Side-chain swaps in a minibinder against HicB

The binder covered an exposed strand edge on HicB from Alphaproteobacteria, along with the neighbouring helix, a surface where acidic side chains sit among hydrophobic ones. Every structure and outcome here was computed, with predictions rather than experiments deciding each comparison.

The target sequence: MRLYKGYSGSLEFNDEDMVFHGRVLGIRDIVTFEAESADELVKAFHDSVDDYLAFCKERGTEPQKPYSGKLALRTTPEIHALLSKAAANDGKSVNQWISDTLAEVAQKRVDDGSTKVRTRAH

The starting design, a 64-residue minibinder: HLSPEVRRAIRDFKAEALKRVSPKDGKPYRRVFNFSDGSVAHMSLYLDPKSGNPIFNMVEPPPQ

The predicted pose of the binder on its target:
Amino acid sequence: MRLYKGYSGSLEFNDEDMVFHGRVLGIRDIVTFEAESADELVKAFHDSVDDYLAFCKERGTEPQKPYSGKLALRTTPEIHALLSKAAANDGKSVNQWISDTLAEVAQKRVDDGSTKVRTRAH
Amino acid sequence: HLSPEVRRAIRDFKAEALKRVSPKDGKPYRRVFNFSDGSVAHMSLYLDPKSGNPIFNMVEPPPQ
């Protein structure tokens, strides 16, 4: 599912109860949601994240986040030089350039992967 | 995997909520449950005003 306030959710159909079921991913706290259609499940997901954040605020606890946003990159001197030159051409730091570029590429790969099906002749 | 205690609470909550909610305003019915292991669940259910279908969510942090 698309990110909402930095969280992602699973989607599963339960054929015993005829409902869609989902869970917020990447946190230890259990945050689940259900609806009868995929469109309504997206709404339930957003509601569950909002309720989770409100509950944490009421408890005075920090909401768990699935990812820190910090990565370690090991690469070659040649690639490092290319990244430095590309970032300079765009007026950005190397970290900012990498972050902006990867966000676009990663979003495209997530979108393509969720809708792209390898078509085979019958 | 939810415990039998939590599964029973979800079933009972949904049955009670469906008696109370209306699609007219989309107002949720909410309850807090305390379980034998010290965990707490916050449950919410409402009817979508457009479809009339139930929308359920639950937050269950680990016990403190």

Its third strand paired with the target's Ile30 to Glu34, while its second lay against the helix. Every swap was in the binder, made on the best design so far, and only improvements were carried forward.

The first mutant changed Phe13 to His, at a helix position with no lasting target contact. It was predicted to bind far more weakly than the starting design. No reliable pose emerged, so contacts offered no explanation, though Phe13 may have supported the binder's own fold.

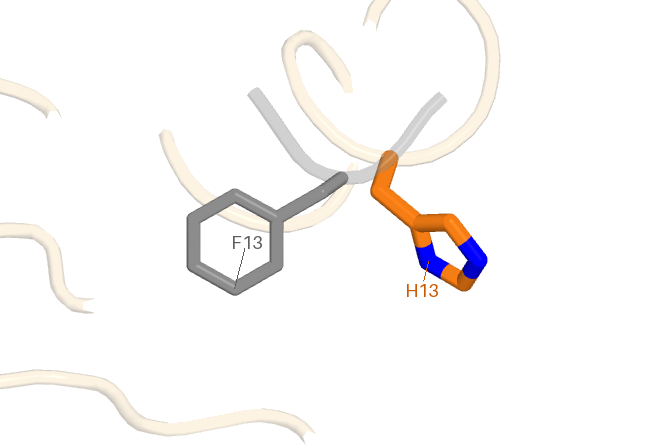
Phe13 to His, laid onto the earlier pose, with old in gray, new in orange and no target residue (otherwise blue) near enough to draw. Dashes in these pictures mark polar contacts in a single prediction; the discussion ignores those that don't recur across predictions.

Next came Tyr46 to Ile with Asp48 to Ala, in the second strand. The tyrosine had rested against the target's Lys43 and hydrogen-bonded to Asp47; the aspartate had formed a salt bridge with Lys43, near the like-charged Glu40. With both swaps, recognition was expected to deteriorate. In a different pose, Ile46 only grazed the target's Asp51 and Ala48 its Asp47. Losing polar anchors probably mattered, though neither swap could be blamed alone.

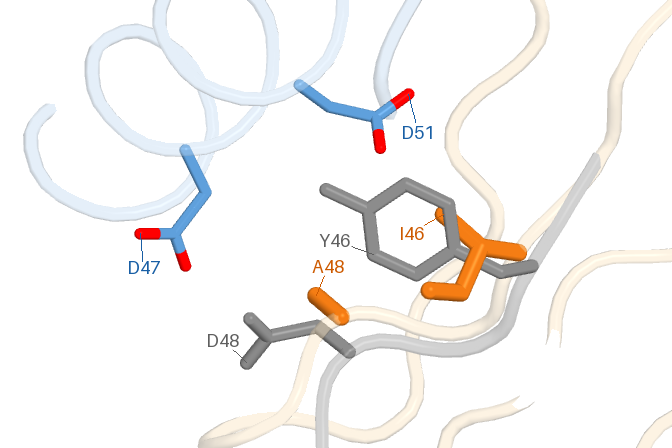
Tyr46 to Ile and Asp48 to Ala in the new pose, with target Asp47 and Asp51.

Met58 to His altered a third-strand residue paired with the target's Thr32. No effect on affinity was expected. The backbone hydrogen bond survived, as suits a contact that needs no particular side chain.

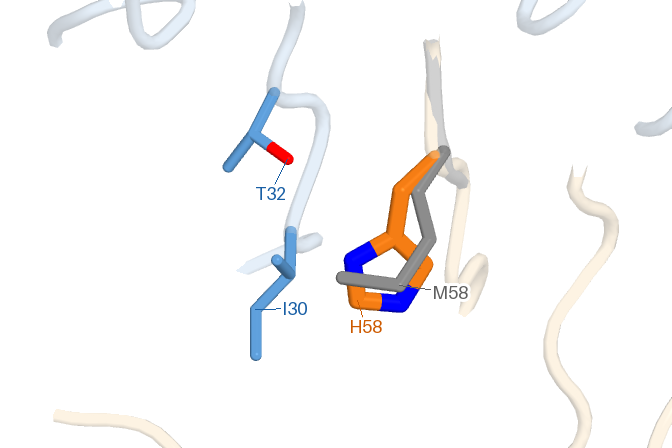
Met58 to His, with target Ile30 and Thr32.

Pro62 to Asn replaced a tail residue lying against the target's Asp29. Placed in the starting design, it shifted predicted binding favorably and was kept. Asn62 made a backbone hydrogen bond to Asp29, perhaps helped by gaining the amide hydrogen that proline lacks.

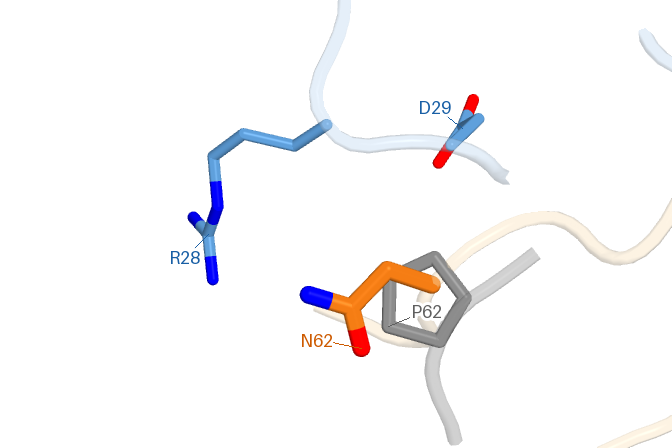
Pro62 to Asn, with target Arg28 and Asp29.

Asn57 to Leu was paired with Asn62 to Pro. Asn57 had touched the target's Phe33 and Ser48 and hydrogen-bonded to Asp51, while Asn62 held Asp29. The prediction classed this mutant as affinity-reducing. The pose slid, Leu57 met the target's Val31, Tyr52 and Phe55, and Pro62 had no stable partner. Undoing the previous gain probably contributed, leaving the leucine's share unclear.

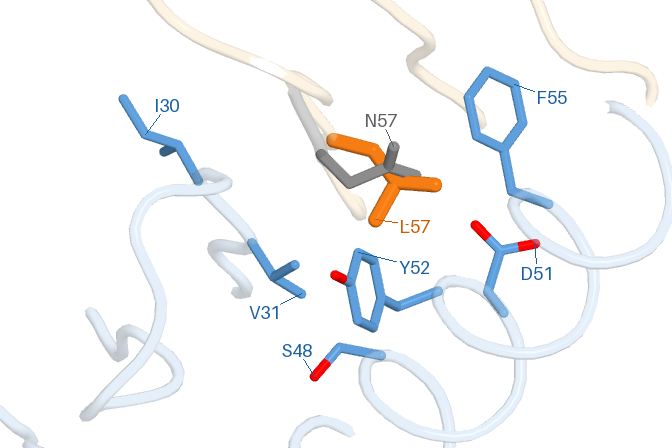
Asn57 to Leu in the new pose, with target Ile30, Val31, Ser48, Asp51, Tyr52 and Phe55.

Asp48 to Asn removed the charge lying between the target's Lys43 and Glu40. This binder was predicted to bind far more weakly than the best design so far. Asn48 hydrogen-bonded to the target's Asp47 in a shifted pose, and salt bridges from the binder's Lys14 to Glu34 and Arg30 to Asp51 broke. The negative charge may have helped keep the binder in register.

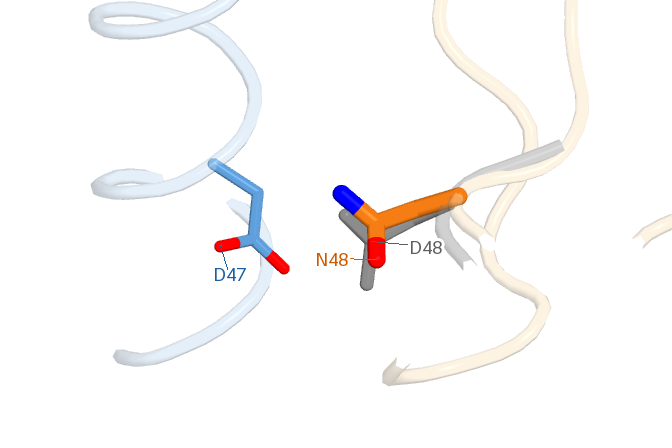
Asp48 to Asn in the new pose, with target Asp47.

Asn53 to His changed a third-strand residue that touched the target's Glu36 and hydrogen-bonded to Glu40. Recognition was expected to continue essentially unaltered. Histidine, also a hydrogen-bond donor, preserved both contacts.

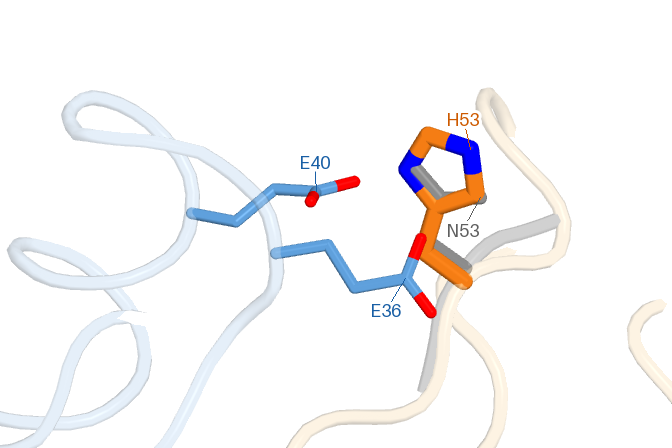
Asn53 to His, with target Glu36 and Glu40.

Asn53 to Ile put a hydrocarbon beside the same two glutamates. The predicted effect on affinity was strongly detrimental. Ile53 still touched Glu40 but made no hydrogen bond, and both it and the binder's Pro54 lost Glu36. A branched, nonpolar side chain probably suited neither the local backbone nor the acidic surroundings.

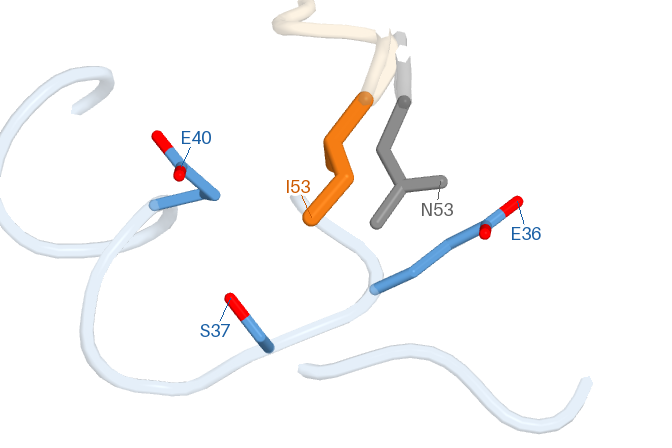
Asn53 to Ile, with target Glu36, Ser37 and Glu40.

Pro61 to Phe came at the end of the third strand, where proline touched the target's Phe55. It moved modelled binding favorably and was retained. The ring reached the target's Asp29, Tyr52, Phe55, Cys56 and Arg59. Filling this partly aromatic hollow apparently outweighed losses elsewhere, including the bond from the binder's Asn62 to Asp29.

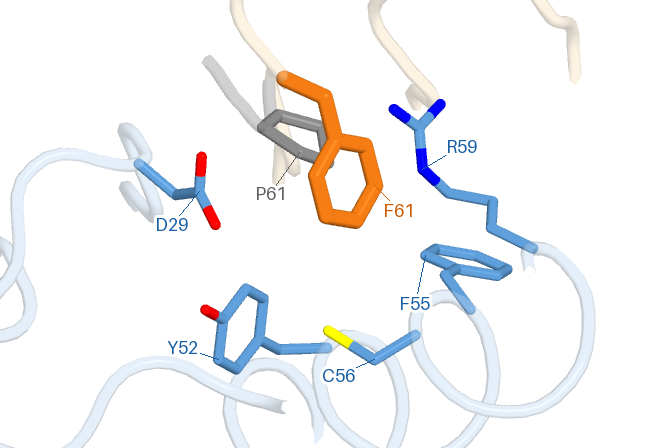
Pro61 to Phe, with target Asp29, Tyr52, Phe55, Cys56 and Arg59.

Val59 to Ile enlarged a residue nestled against the target's Val31, Tyr52 and Phe55. This mutant was classed as neutral for predicted affinity. Isoleucine kept those neighbours and added Asp51, suggesting that valine already covered the useful hydrophobic surface.

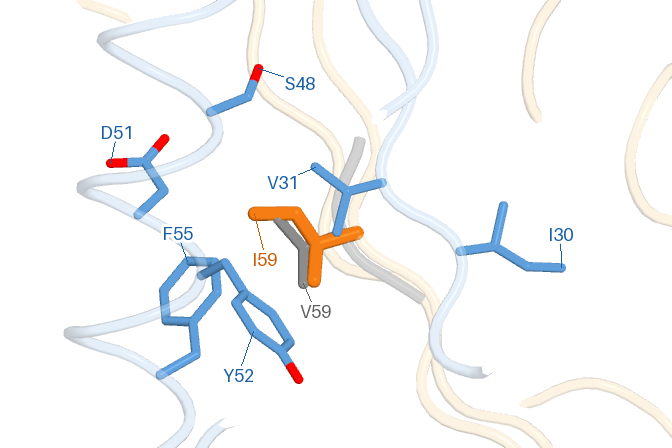
Val59 to Ile, with target Ile30, Val31, Ser48, Asp51, Tyr52 and Phe55.

Tyr46 to Phe removed the hydroxyl from a residue hydrogen-bonded to the target's Asp47. The mutant was predicted to bind about as strongly as the best design so far. Phe46 merely brushed Asp47, so that bond seemed dispensable.

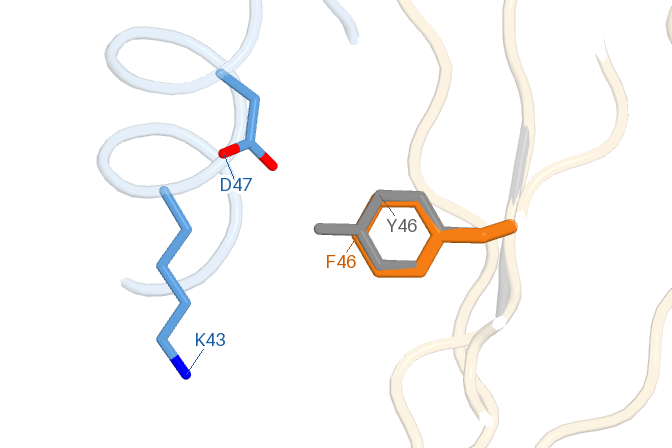
Tyr46 to Phe, with target Lys43 and Asp47.

Phe13 to His returned alongside Glu60 to Leu. Phe13 still lay clear of the target, while Glu60 leaned on its Ile30 and paired with that backbone. With these swaps, recognition was expected to improve, and both went forward. His13 made no lasting contact, and Leu60 kept the glutamate's contacts, although the binder's Asn57 lost Ser48 and Asp51. Leucine plausibly suited Ile30, and shed a charge near Asp29, but it was never tested alone. The contacts did not explain why His13 was now tolerated.

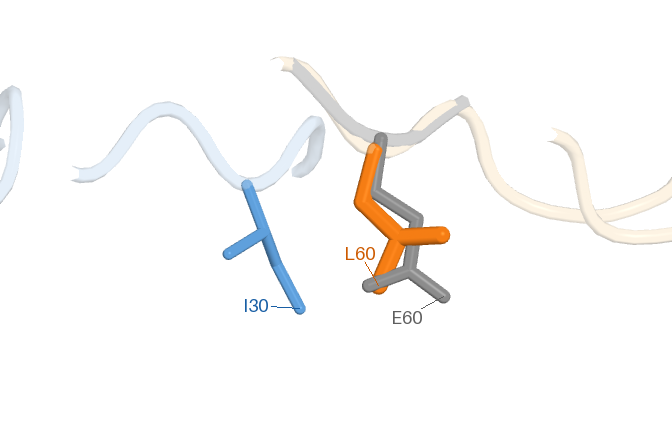
Glu60 to Leu, with target Ile30.

Met58 to Tyr came with Phe61 to Ile, changing the backbone partner of the target's Thr32 and the ring in the hollow. The expected effect on affinity was detrimental. Tyr58 added packing against Ile30 and Thr32, but Ile61 kept only Asp29 and Phe55. The emptier hollow was a plausible cause, though the swaps were not separated.

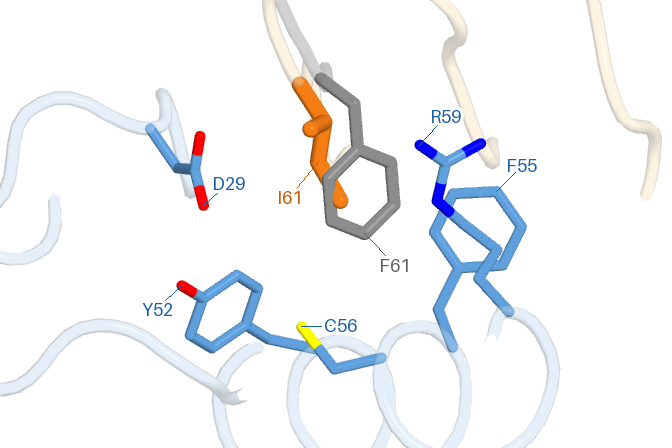
Phe61 to Ile, with target Asp29, Tyr52, Phe55, Cys56 and Arg59.

Asn53 to Gly removed the side chain beside the target's Glu36 and Glu40. It left predicted binding about where it was. Gly53 bonded to Glu40 through the backbone, so all three tolerated residues kept a hydrogen bond there, and all adopt turn-like backbone angles more readily than isoleucine.

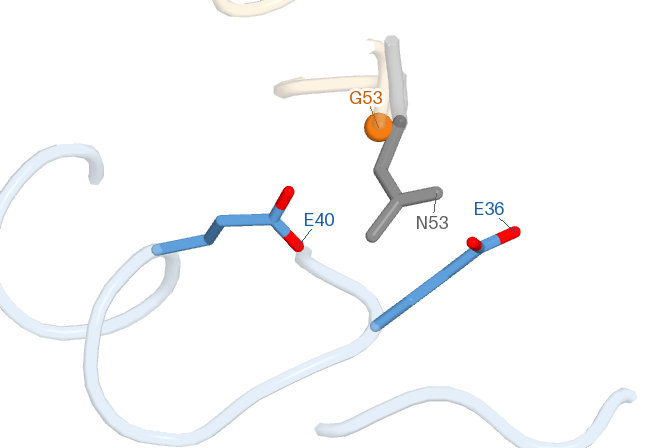
Asn53 to Gly, with target Glu36 and Glu40.

Leu2 to Phe changed an N-terminal residue that had come to rest on the target's Ile30. The prediction rated it affinity-neutral. Phenylalanine made the same contact, so either hydrophobic side chain seemed adequate.

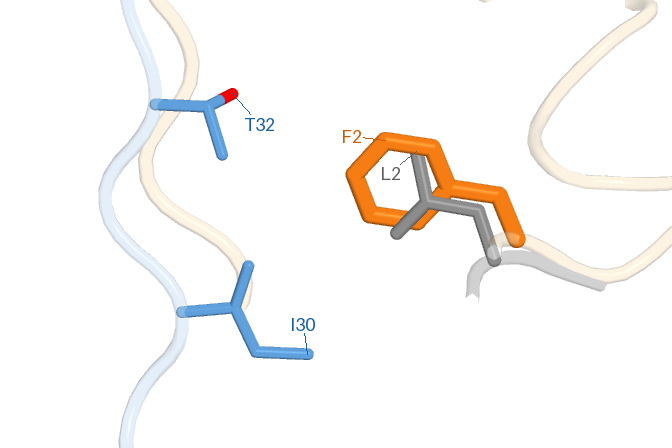
Leu2 to Phe, with target Ile30 and Thr32.

Phe56 to Tyr added a hydroxyl to a residue lying over the target's Glu34 and paired with its backbone. This binder was predicted to bind about as strongly as its parent. Both contacts persisted, and the hydroxyl evidently found no new partner.

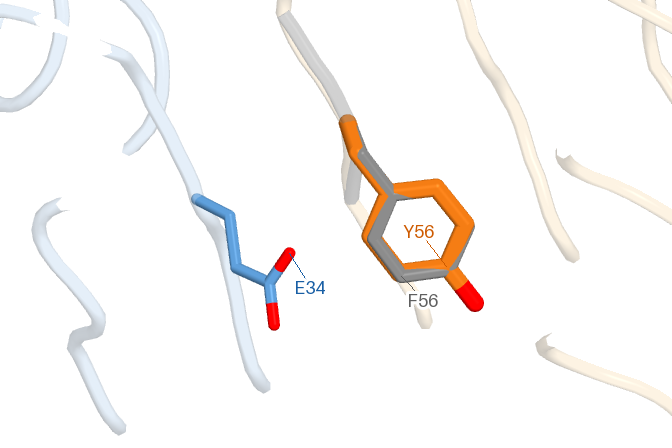
Phe56 to Tyr, with target Glu34.

Asp48 to Glu was combined with Phe61 to Gly. Asp48 now sat near the target's Glu40 without its earlier salt bridge, and Phe61 filled the hollow. Recognition was expected to deteriorate. Glu48 remained near Glu40, whereas Gly61 scarcely reached Asp29 and Phe55, making the lost ring the likelier cause.

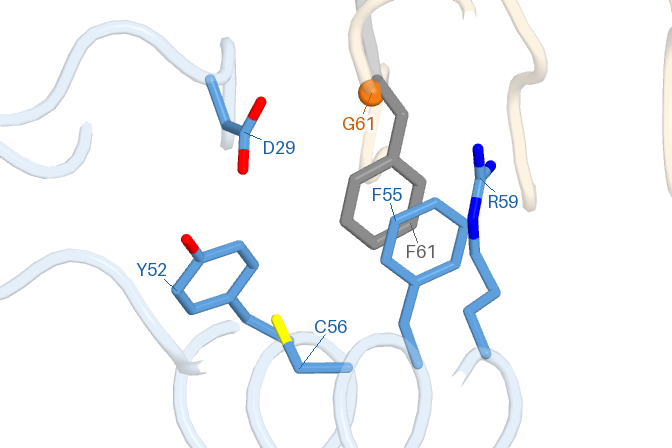
Phe61 to Gly, with target Asp29, Tyr52, Phe55, Cys56 and Arg59.

Lys14 to Glu reversed a helix charge that bridged to the target's Glu34, and came with Asp48 to Glu, beside the target's Glu40. No appreciable effect on affinity was expected. Glu14 lost the bridge, Glu48 stayed near Glu40, and the binder's Tyr46 gained a hydrogen bond to Lys43. Unless the effects cancelled, the bridge was expendable and either acid served at position 48.

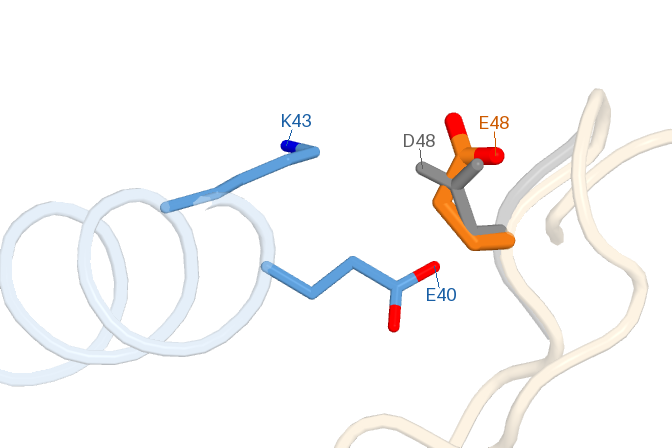
Asp48 to Glu, with target Glu40 and Lys43.

Ser51 to Ala came with Leu60 to Asp. The loop serine had hydrogen-bonded to the target's Glu40, and the leucine had covered Ile30. Together they shifted predicted binding unfavorably. Ala51 lost the hydrogen bond, and Asp60 kept its backbone pairing but no longer lay against Ile30. Either loss could have been responsible.

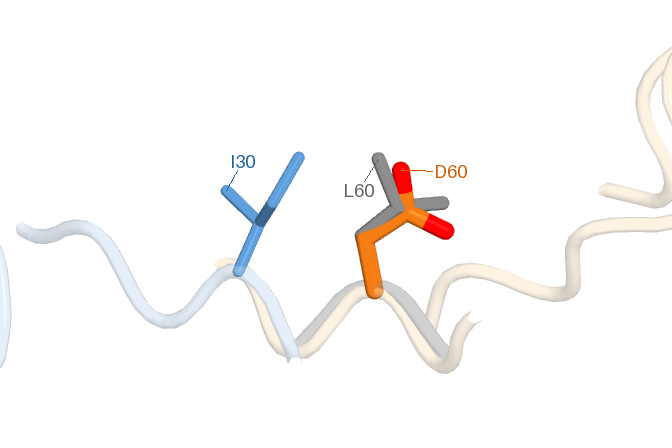
Leu60 to Asp, with target Ile30.

The best design overall carried Phe13 to His, Glu60 to Leu, Pro61 to Phe and Pro62 to Asn. It was predicted to bind far better than the start, with a confidently modelled interface in which Asn62 now bonded to the backbone of the target's Arg28.

Its sequence: HLSPEVRRAIRDHKAEALKRVSPKDGKPYRRVFNFSDGSVAHMSLYLDPKSGNPIFNMVLFNPQ

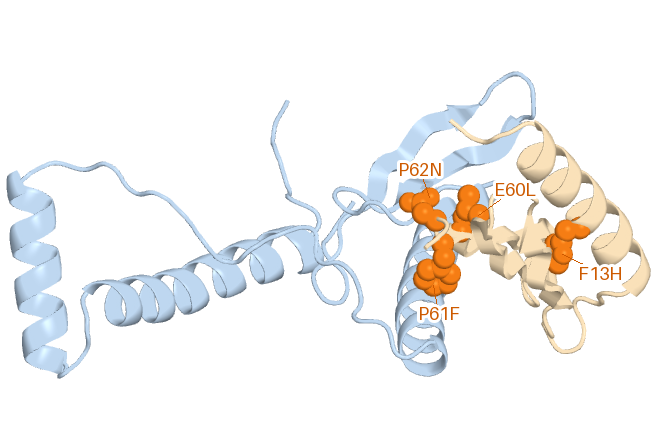
The final complex, target pale blue and binder pale orange, with side chains changed from the start as orange spheres.

For this target, the predictions favor a binder strand whose positions 56, 58 and 60 pair with the backbone of the target's Glu34, Thr32 and Ile30. Along it, they favor valine or isoleucine at 59, phenylalanine at 61 to fill the hollow by the target's Tyr52 and Phe55, asparagine over proline at 62 and, less certainly, leucine at 60. Near the target's Glu40, they favor an acid at binder position 48 and a residue at 53 that keeps the hydrogen bond. The clearest things to avoid are asparagine at 48 and isoleucine at 53, followed by smaller side chains at 61, while histidine at 13 calls for caution because its outcome depended on the surrounding sequence.